Side-chain swaps in a minibinder against a HicB-like antitoxin

The target is a HicB-like antitoxin of toxin-antitoxin system domain-containing protein from Cyanophyceae.

Target sequence: MVWVYQGAIGLSQPNMGSVQSHHELMKTFTAIVERDSETHLYVGYVPGFPGAHSQGETLDELQENLREVIEMLLEDEEVLFETEFIGTQQIVVQ

Starting minibinder sequence: SIEKLKDMPPKVRRFFFEQLRWGVENKSLRYLEALYRIASRSKNEYARIFRDVVKEAIEELKAQ

In silico complex, binder last:
Amino acid sequence: MVWVYQGAIGLSQPNMGSVQSHHELMKTFTAIVERDSETHLYVGYVPGFPGAHSQGETLDELQENLREVIEMLLEDEEVLFETEFIGTQQIVVQ
Amino acid sequence: SIEKLKDMPPKVRRFFFEQLRWGVENKSLRYLEALYRIASRSKNEYARIFRDVVKEAIEELKAQ
């Protein structure tokens, strides 16, 4: 079974008080998520983003693990995206 | 140790192999170490096998 999961990386929230106003810097990545019925692992990857794969025993754990990998990959100035994610489609067969 | 990946169910095996391959091909110690940390936190039997395979890859990369 496959889900399309969307999460925010690097979200910044405005603070109370006299802090300087920031524009929120956020990059959002869509992960394809599957659950392996034999291992019970959730596995996920970001289409077109080489190396952006991970797994977890829960969806929350998968998200945390993917975030860690993605953040580390973005520190590398030589990251090259292979494809552009456009969405999902339903395919009906008889 | 790569042989240990071959006995996993095909879906998770492919997923682990792709992660390992990317880290090794790019010679990225940081990436392999991240894989090791993530796998080490898991209680899942297959993730722990992957952890051990990644540790071997780290040691091989350091020996170059």

Every structure and binding outcome described here is computed, not measured.

Q: In trial 1, what does Trp22Tyr, in the binder's second helix, do to the starting design?

A: The swap is predicted to boost binding. Tryptophan rests against target Pro50, Gly51 and Leu73, and tyrosine reaches the same residues. A single aromatic ring appears sufficient for this largely nonpolar patch, though the contacts do not explain why it is preferred. The Tyr22 design becomes the incumbent, the best design so far and the basis for further swaps.

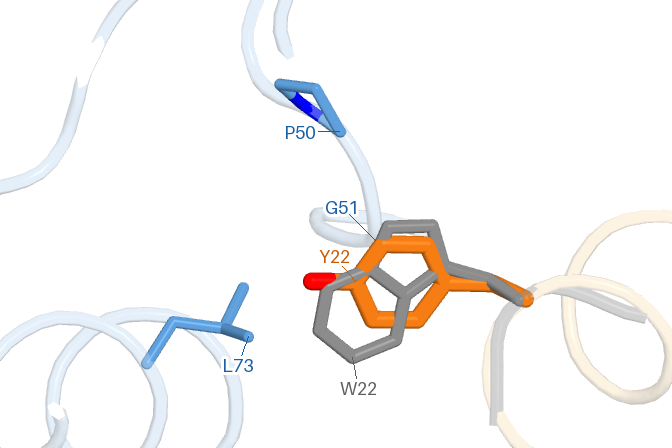
Trp22Tyr is shown with the old side chain in gray, the new one in orange, and target Pro50, Gly51 and Leu73 in blue. These views use one predicted model apiece and draw its polar contacts as dashes; the text goes by what most predictions agree on, which may be fewer bonds.

Q: Trial 2 combines Phe16Met in helix 2 with Ile38Gly and Arg41Lys in helix 3. How does it compare with the incumbent?

A: It is predicted to bind far worse. In the incumbent, Phe16 lies against target Gln55 and Ile38 against target Asn65 and Glu68, while Arg41 hydrogen-bonds to that asparagine and forms a salt bridge with that glutamate. The variant cannot be placed reliably, so its contacts are unknown. Glycine may loosen the helix, and lysine may not reproduce arginine's bonding, but neither effect is isolated.

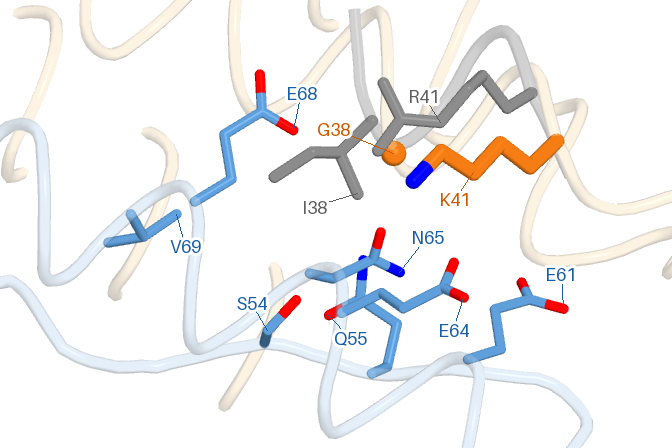
Arg41Lys and Ile38Gly appear with nearby target residues, including Asn65 and Glu68.

Q: What follows in trial 3 from Arg37Lys and Ile38Gln in helix 3, plus Asn44Ser in the next loop?

A: The predicted effect is strongly negative. Arg37 pairs with target Glu68, whereas lysine finds no lasting partner. Ser44 stays against target Leu41 and Glu57 but lacks asparagine's hydrogen bond to the backbone of target Thr39. Gln38 adds hydrogen bonds to target Ser54, Glu68 and the Asn65 backbone, and binder Gln19 gains one to the backbone of target His53. New hydrogen bonds need not mean a net gain, perhaps because polar groups must shed water to form them.

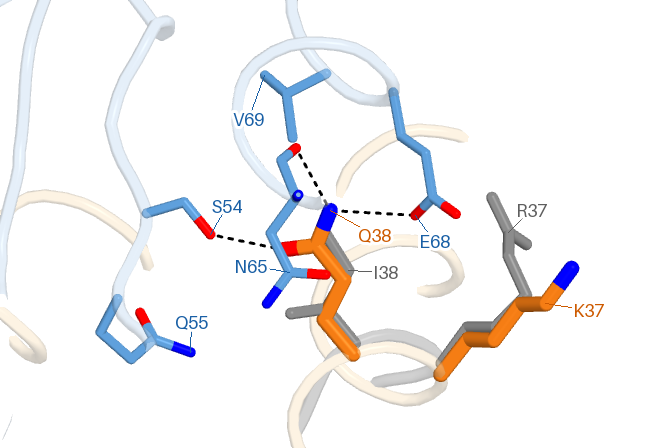
Ile38Gln and Arg37Lys are drawn with target Ser54, Gln55, Asn65, Glu68 and Val69.

Q: Trial 4 puts Phe16Tyr and Glu18Leu in helix 2 and Ile38Met in helix 3. Do they help or hurt?

A: Together they are expected to hurt. Tyr16 keeps the contact with target Gln55, and Leu18 settles against target His53, which glutamate only grazes. Met38 retains target Asn65 but trades Glu68 for Val69. Elsewhere, binder Val12 gains target Leu41, and binder Asn44 loses its bond to the target Thr39 backbone. The added nonpolar contact apparently fails to offset the other changes.

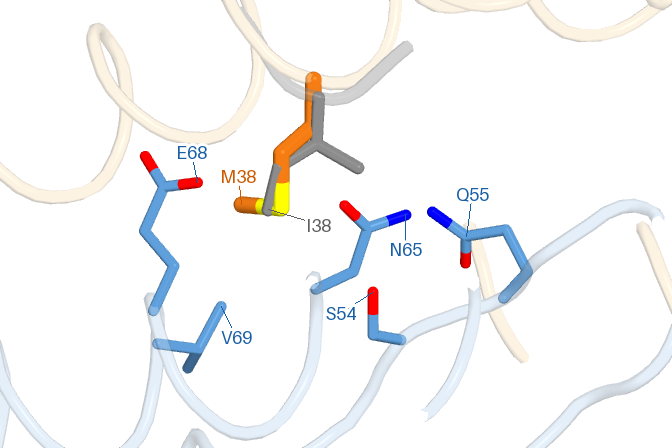
Ile38Met is shown among target residues including Asn65, Glu68 and Val69.

Q: How does trial 5 fare with Tyr22Thr, Arg30His and Tyr46Gln, in helices 2, 3 and 4 respectively?

A: The set is computed to be highly unfavorable. The short threonine gives up target Pro50 and Leu73 and merely brushes Gly51. His30 still meets target Met72 but loses the incumbent's salt bridges to target Glu75 and Asp76, as might be expected of a shorter, mostly neutral side chain. Gln46 stays on target Thr39, while binder Val12 and Asn44 lose their links to it. Any of these losses could contribute.

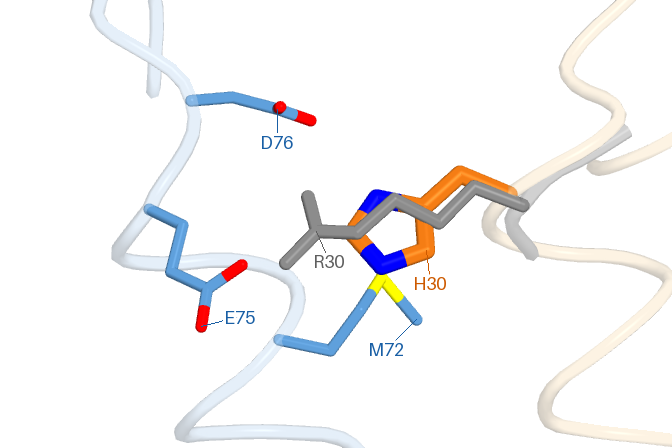
Arg30His appears beside target Met72, Glu75 and Asp76.

Q: Trial 6 makes Pro9Ala in the loop before helix 2, with Phe15Leu and Tyr22Phe in that helix. What is the result?

A: These swaps are predicted to diminish binding. Ala9 keeps target Glu38 but lets go of Thr39. Leu15 keeps target Val43 and His53 but misses Gly44 and Tyr45. Phe22 covers the same patch as tyrosine, so the visible losses lie at binder positions 9 and 15, although this trial cannot apportion the cost.

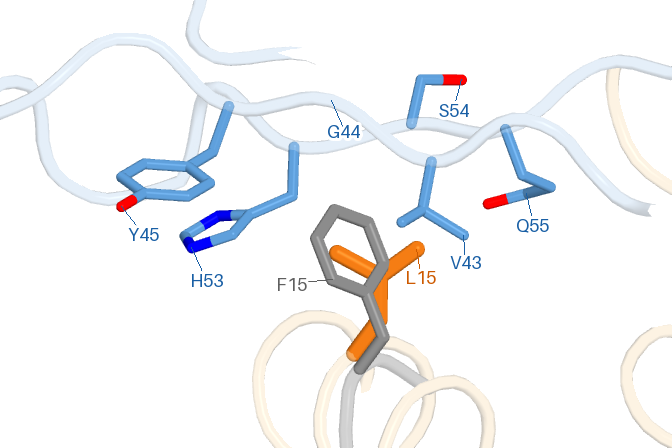
Phe15Leu is drawn with target residues including Val43, Gly44, Tyr45 and His53.

Q: What does Pro9Leu do alone in trial 7?

A: The variant is predicted to bind worse. Proline nestles against the target loop at Glu38 and Thr39, while leucine makes no persistent contact. Binder Arg13 now touches target Thr39 and forms salt bridges with target Asp36 and Glu38, but binder Val12 loses target Thr39, and binder Phe15 loses target Gly44 and Tyr45. Proline's rigid ring may help position the start of helix 2.

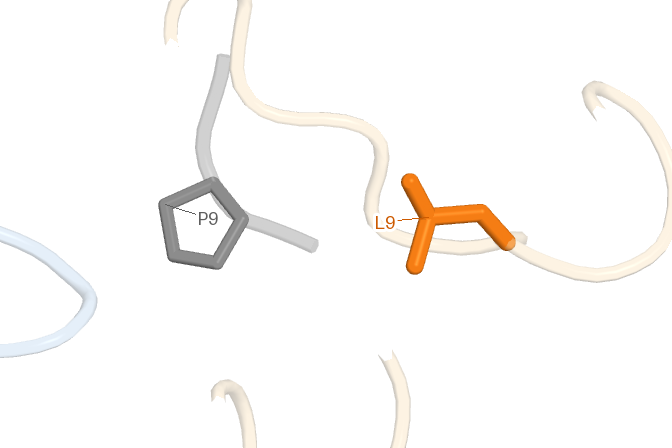
Pro9Leu is shown with the old binder superimposed on the new pose.

Q: Trial 8 changes only helix 4, through Tyr46His. How does the design respond?

A: The predicted effect is about neutral, and the incumbent keeps Tyr46. Histidine leans on target Thr39 just as tyrosine does, suggesting that either flat ring can supply this contact.

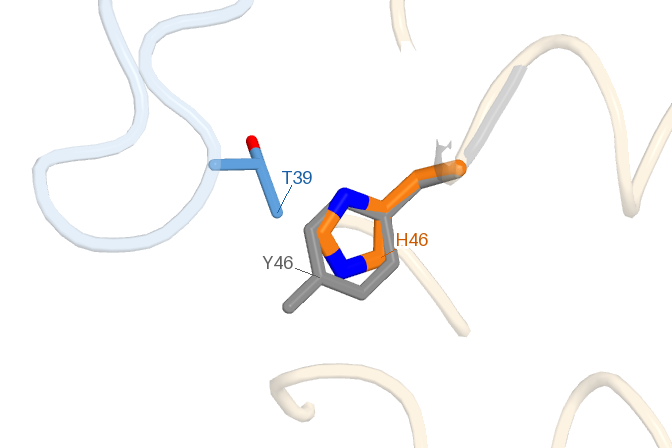
Tyr46His appears next to target Thr39.

Q: In trial 9, what comes of Phe16Trp and Tyr22Phe in helix 2, together with Arg37Ser in helix 3?

A: They are expected to hurt greatly. Trp16 keeps the contact with target Gln55, adds a hydrogen bond to it and reaches target Leu41, while Phe22 preserves tyrosine's contacts. However, Ser37 scarcely reaches target Glu68 and has no charge for a salt bridge, and binder Asn44 loses its bond to the target Thr39 backbone. These mixed changes do not clearly account for so large a drop.

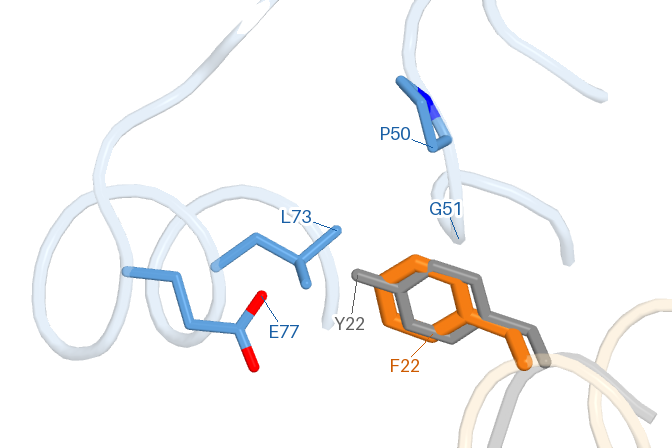
Tyr22Phe is shown with target Pro50, Gly51, Leu73 and Glu77.

Q: Trial 10 joins Phe16Trp and Glu18Asp in helix 2 with Arg41Met in helix 3. Where does that leave the design?

A: It is predicted to bind much worse, and no dependable arrangement of the complex emerges. Methionine cannot replace arginine's salt bridge to target Glu68 or donate its hydrogen bond to target Asn65. That is one plausible cause, but tryptophan also adds bulk near target Gln55, and aspartate shortens a side chain that hardly reaches target His53.

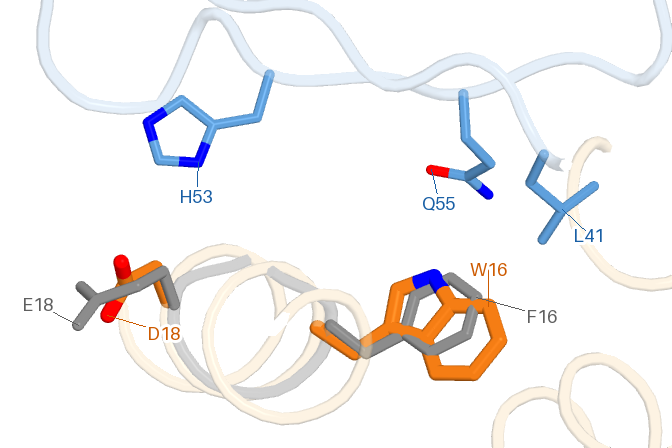
Phe16Trp and Glu18Asp are drawn with target Leu41, His53 and Gln55.

Q: What happens when trial 11 places Arg30Tyr, Tyr31Phe and Arg41Tyr along helix 3?

A: The combination is predicted to diminish binding sharply, leaving the binder's placement uncertain. It removes positive charges that face target Glu75, Asp76 and Glu68. It also removes the hydroxyl from Tyr31, which hydrogen-bonds to the target Gly51 backbone while its ring lies against target Met72 and Leu73. Aromatic rings probably substitute poorly for these polar interactions.

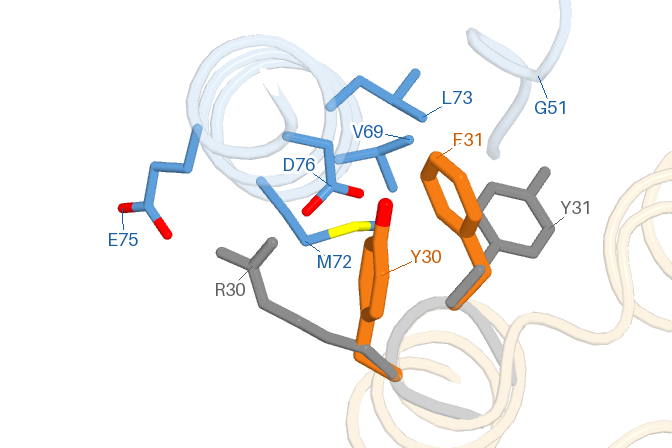
Tyr31Phe and Arg30Tyr are overlaid on the earlier design's pose, near target residues including Gly51, Met72, Glu75 and Asp76.

Q: Trial 12 makes Phe15Leu by itself. What is its effect?

A: The swap is computed to be unfavorable. Leucine keeps target Val43 and His53 but shifts from Gly44 and Tyr45 toward Ser54 and Gln55. Binder Gln19 also exchanges its hydrogen bond to target Gln55 for one to the target His53 backbone. Leucine's branched shape may fit these strands awkwardly and disturb its neighbor, which need not mean that size is what matters.

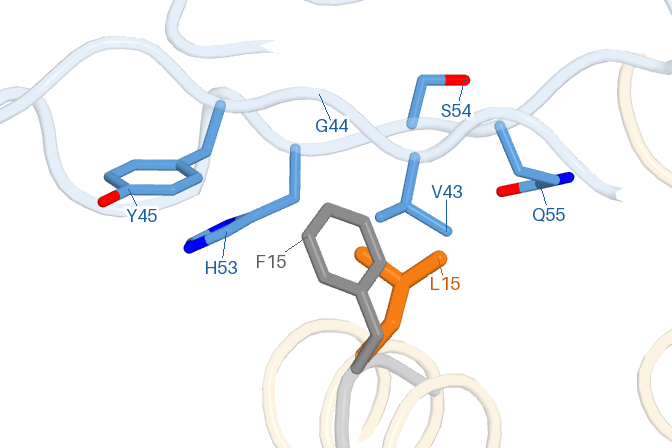
Phe15Leu appears with target Val43, Gly44, Tyr45, His53, Ser54 and Gln55.

Q: How does the single helix 3 swap Arg41Asp perform in trial 13?

A: Its predicted effect is large and negative. The hydrogen bond to target Asn65 and the salt bridge to target Glu68 both vanish, and aspartate holds no contact in their place. A short, acidic side chain probably both falls short of the target helix and repels its glutamate. Here the cost belongs to one position, though lost attraction and added repulsion cannot be separated.

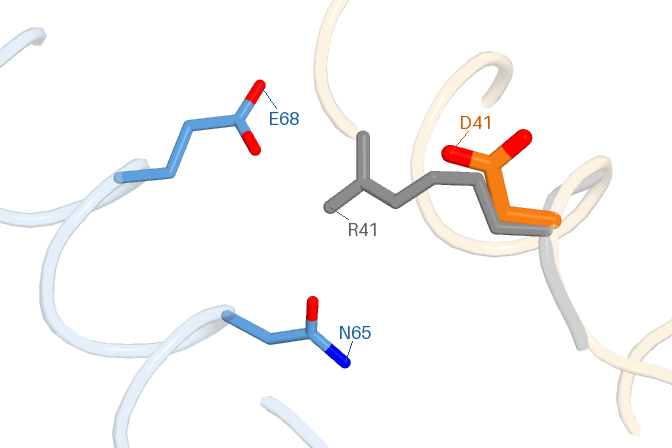
Arg41Asp is shown with target Asn65 and Glu68.

Q: Trial 14 alters helix 2 with Val12Trp, Phe15His and Tyr22Gln. How does it compare?

A: It is predicted to bind far worse, with no trustworthy pose from which to read contacts. In the incumbent, Val12 fits against target Asp36 and Thr39, where tryptophan may be too bulky. The other swaps put more polar groups where rings meet target Val43 and Leu73. Crowding and lost nonpolar contact are both possible explanations.

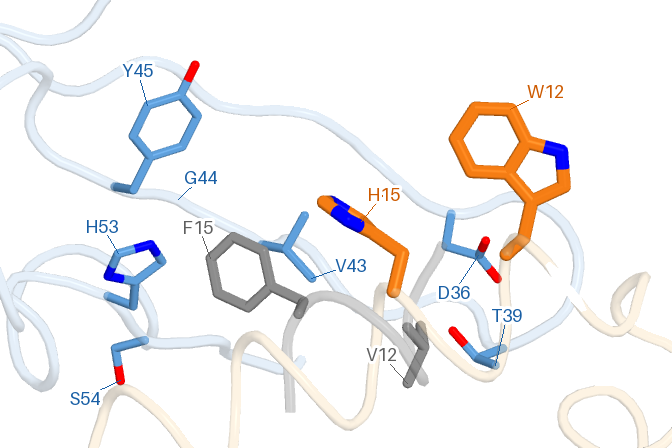
Phe15His and Val12Trp are overlaid on the earlier design's pose, with target residues including Asp36, Thr39, Val43 and His53.

Q: Trial 15 combines Lys11Arg and Phe15Ala in helix 2 with Ala47Val in helix 4. What is the result?

A: The set is expected to help, and all three swaps join Tyr22 in the new incumbent. Arg11 keeps lysine's salt bridge to target Glu34 and also lies against that residue. Ala15 retains only target Val43, while Val47 reaches target Leu41 from a position that had no stable contact.

Binder Pro9, Val12 and Glu18 gain contacts with target Asp36, Leu41 and His53, respectively, although the backbone of binder Asn44 loses a hydrogen bond to target Glu57. Removing the phenyl ring may let helix 2 settle closer while valine adds nonpolar contact, but no single swap can take the credit.

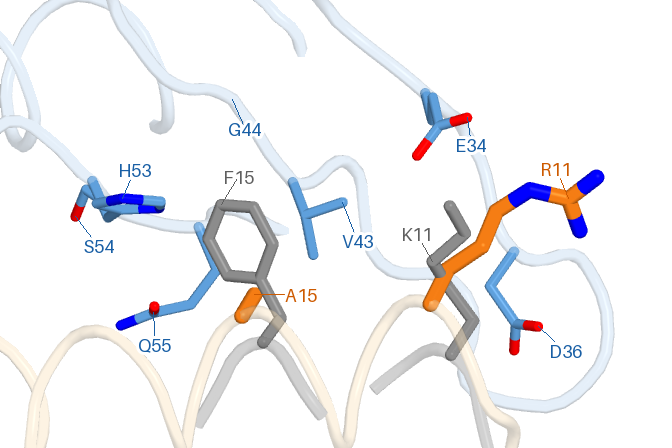
Phe15Ala and Lys11Arg are drawn with target residues including Glu34, Asp36, Val43 and His53.

Q: In trial 16, what does Asn44Arg do in the loop between helices 3 and 4?

A: It is predicted to diminish binding relative to the new incumbent. Arginine keeps the bond to the target Thr39 backbone and still touches target Glu57, but loses asparagine's hydrogen bond to that glutamate and its contact with target Leu41. Binder Val12 also slips off target Thr39. The compact amide seems to fit better than a long cation, even with an acidic residue nearby.

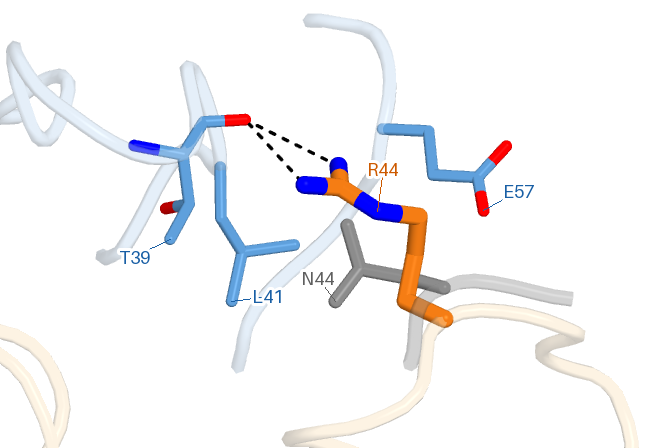
Asn44Arg appears with target Thr39, Leu41 and Glu57.

Q: Trial 17 introduces Ala34Leu in helix 3. How does the design fare?

A: Predicted binding is essentially unchanged, so the incumbent stays. Alanine touches target Met72, and leucine extends to target Val69 as well. Meanwhile, target Glu68 loses its salt bridge with binder Arg37 and its contact with binder Ile38. The gain and the losses may roughly cancel.

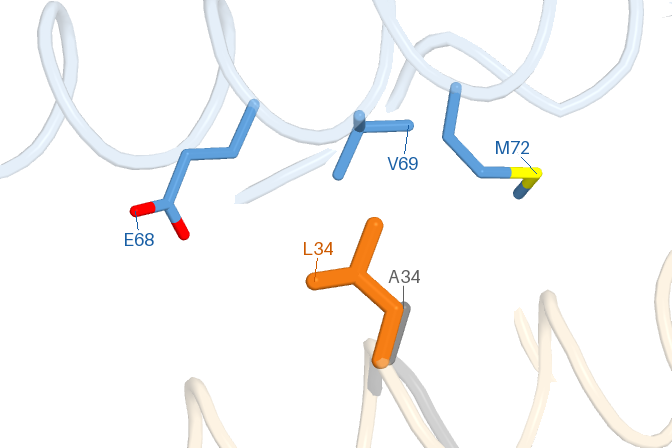
Ala34Leu is shown beside target Glu68, Val69 and Met72.

The best design overall comes from trial 15. It carries Lys11Arg, Phe15Ala, Trp22Tyr and Ala47Val, has a confidently modelled interface, and is predicted to bind far better than the starting design.

Final sequence: SIEKLKDMPPRVRRAFFEQLRYGVENKSLRYLEALYRIASRSKNEYVRIFRDVVKEAIEELKAQ

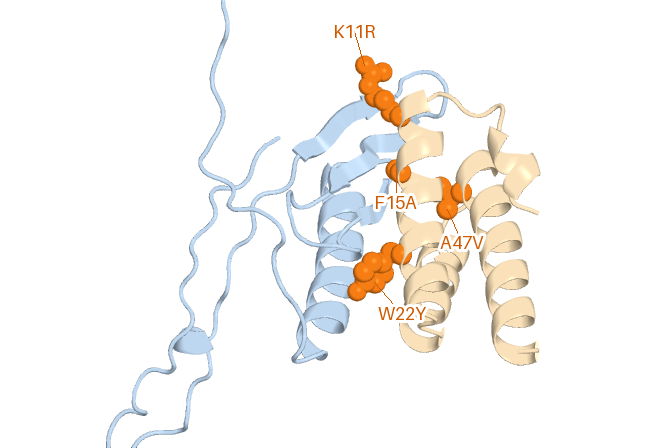
The whole final complex is shown with the target in pale blue, the binder in pale orange, and side chains that differ from the start as orange spheres.

Against this target, the predictions favor a binder whose helix 3 presents long, positive side chains to the target's acidic helix. The clearest case is Arg41, which engages target Asn65 and Glu68. Arg30 and Arg37 pair with target Glu75 and Glu68, though neither is swapped alone, and the Arg37 bridge can disappear without net cost when other contact is gained. Between these charges, Ala34 and Ile38 supply nonpolar contact. Nearby, Tyr22 and Tyr31 cover the patch around target Gly51 and Leu73, with Tyr31 also bonding to the target backbone.

Along the target's strands and loops, the favored design has a rigid Pro9 and a compact Val12 at target Thr39, Arg11 at target Glu34, and Phe16 and Gln19 at target Gln55. The small amide of Asn44 links target Thr39 and Glu57. Ala15 is favored in the company of Arg11 and Val47, which touches target Leu41, and binder position 46 accepts tyrosine or histidine.

The predictions argue against aspartate at binder position 41, leucine at 9 or 15, and arginine at 44. Less specifically, they disfavor combinations that strip arginines from helix 3 or replace the ring at binder position 22 with a smaller polar side chain.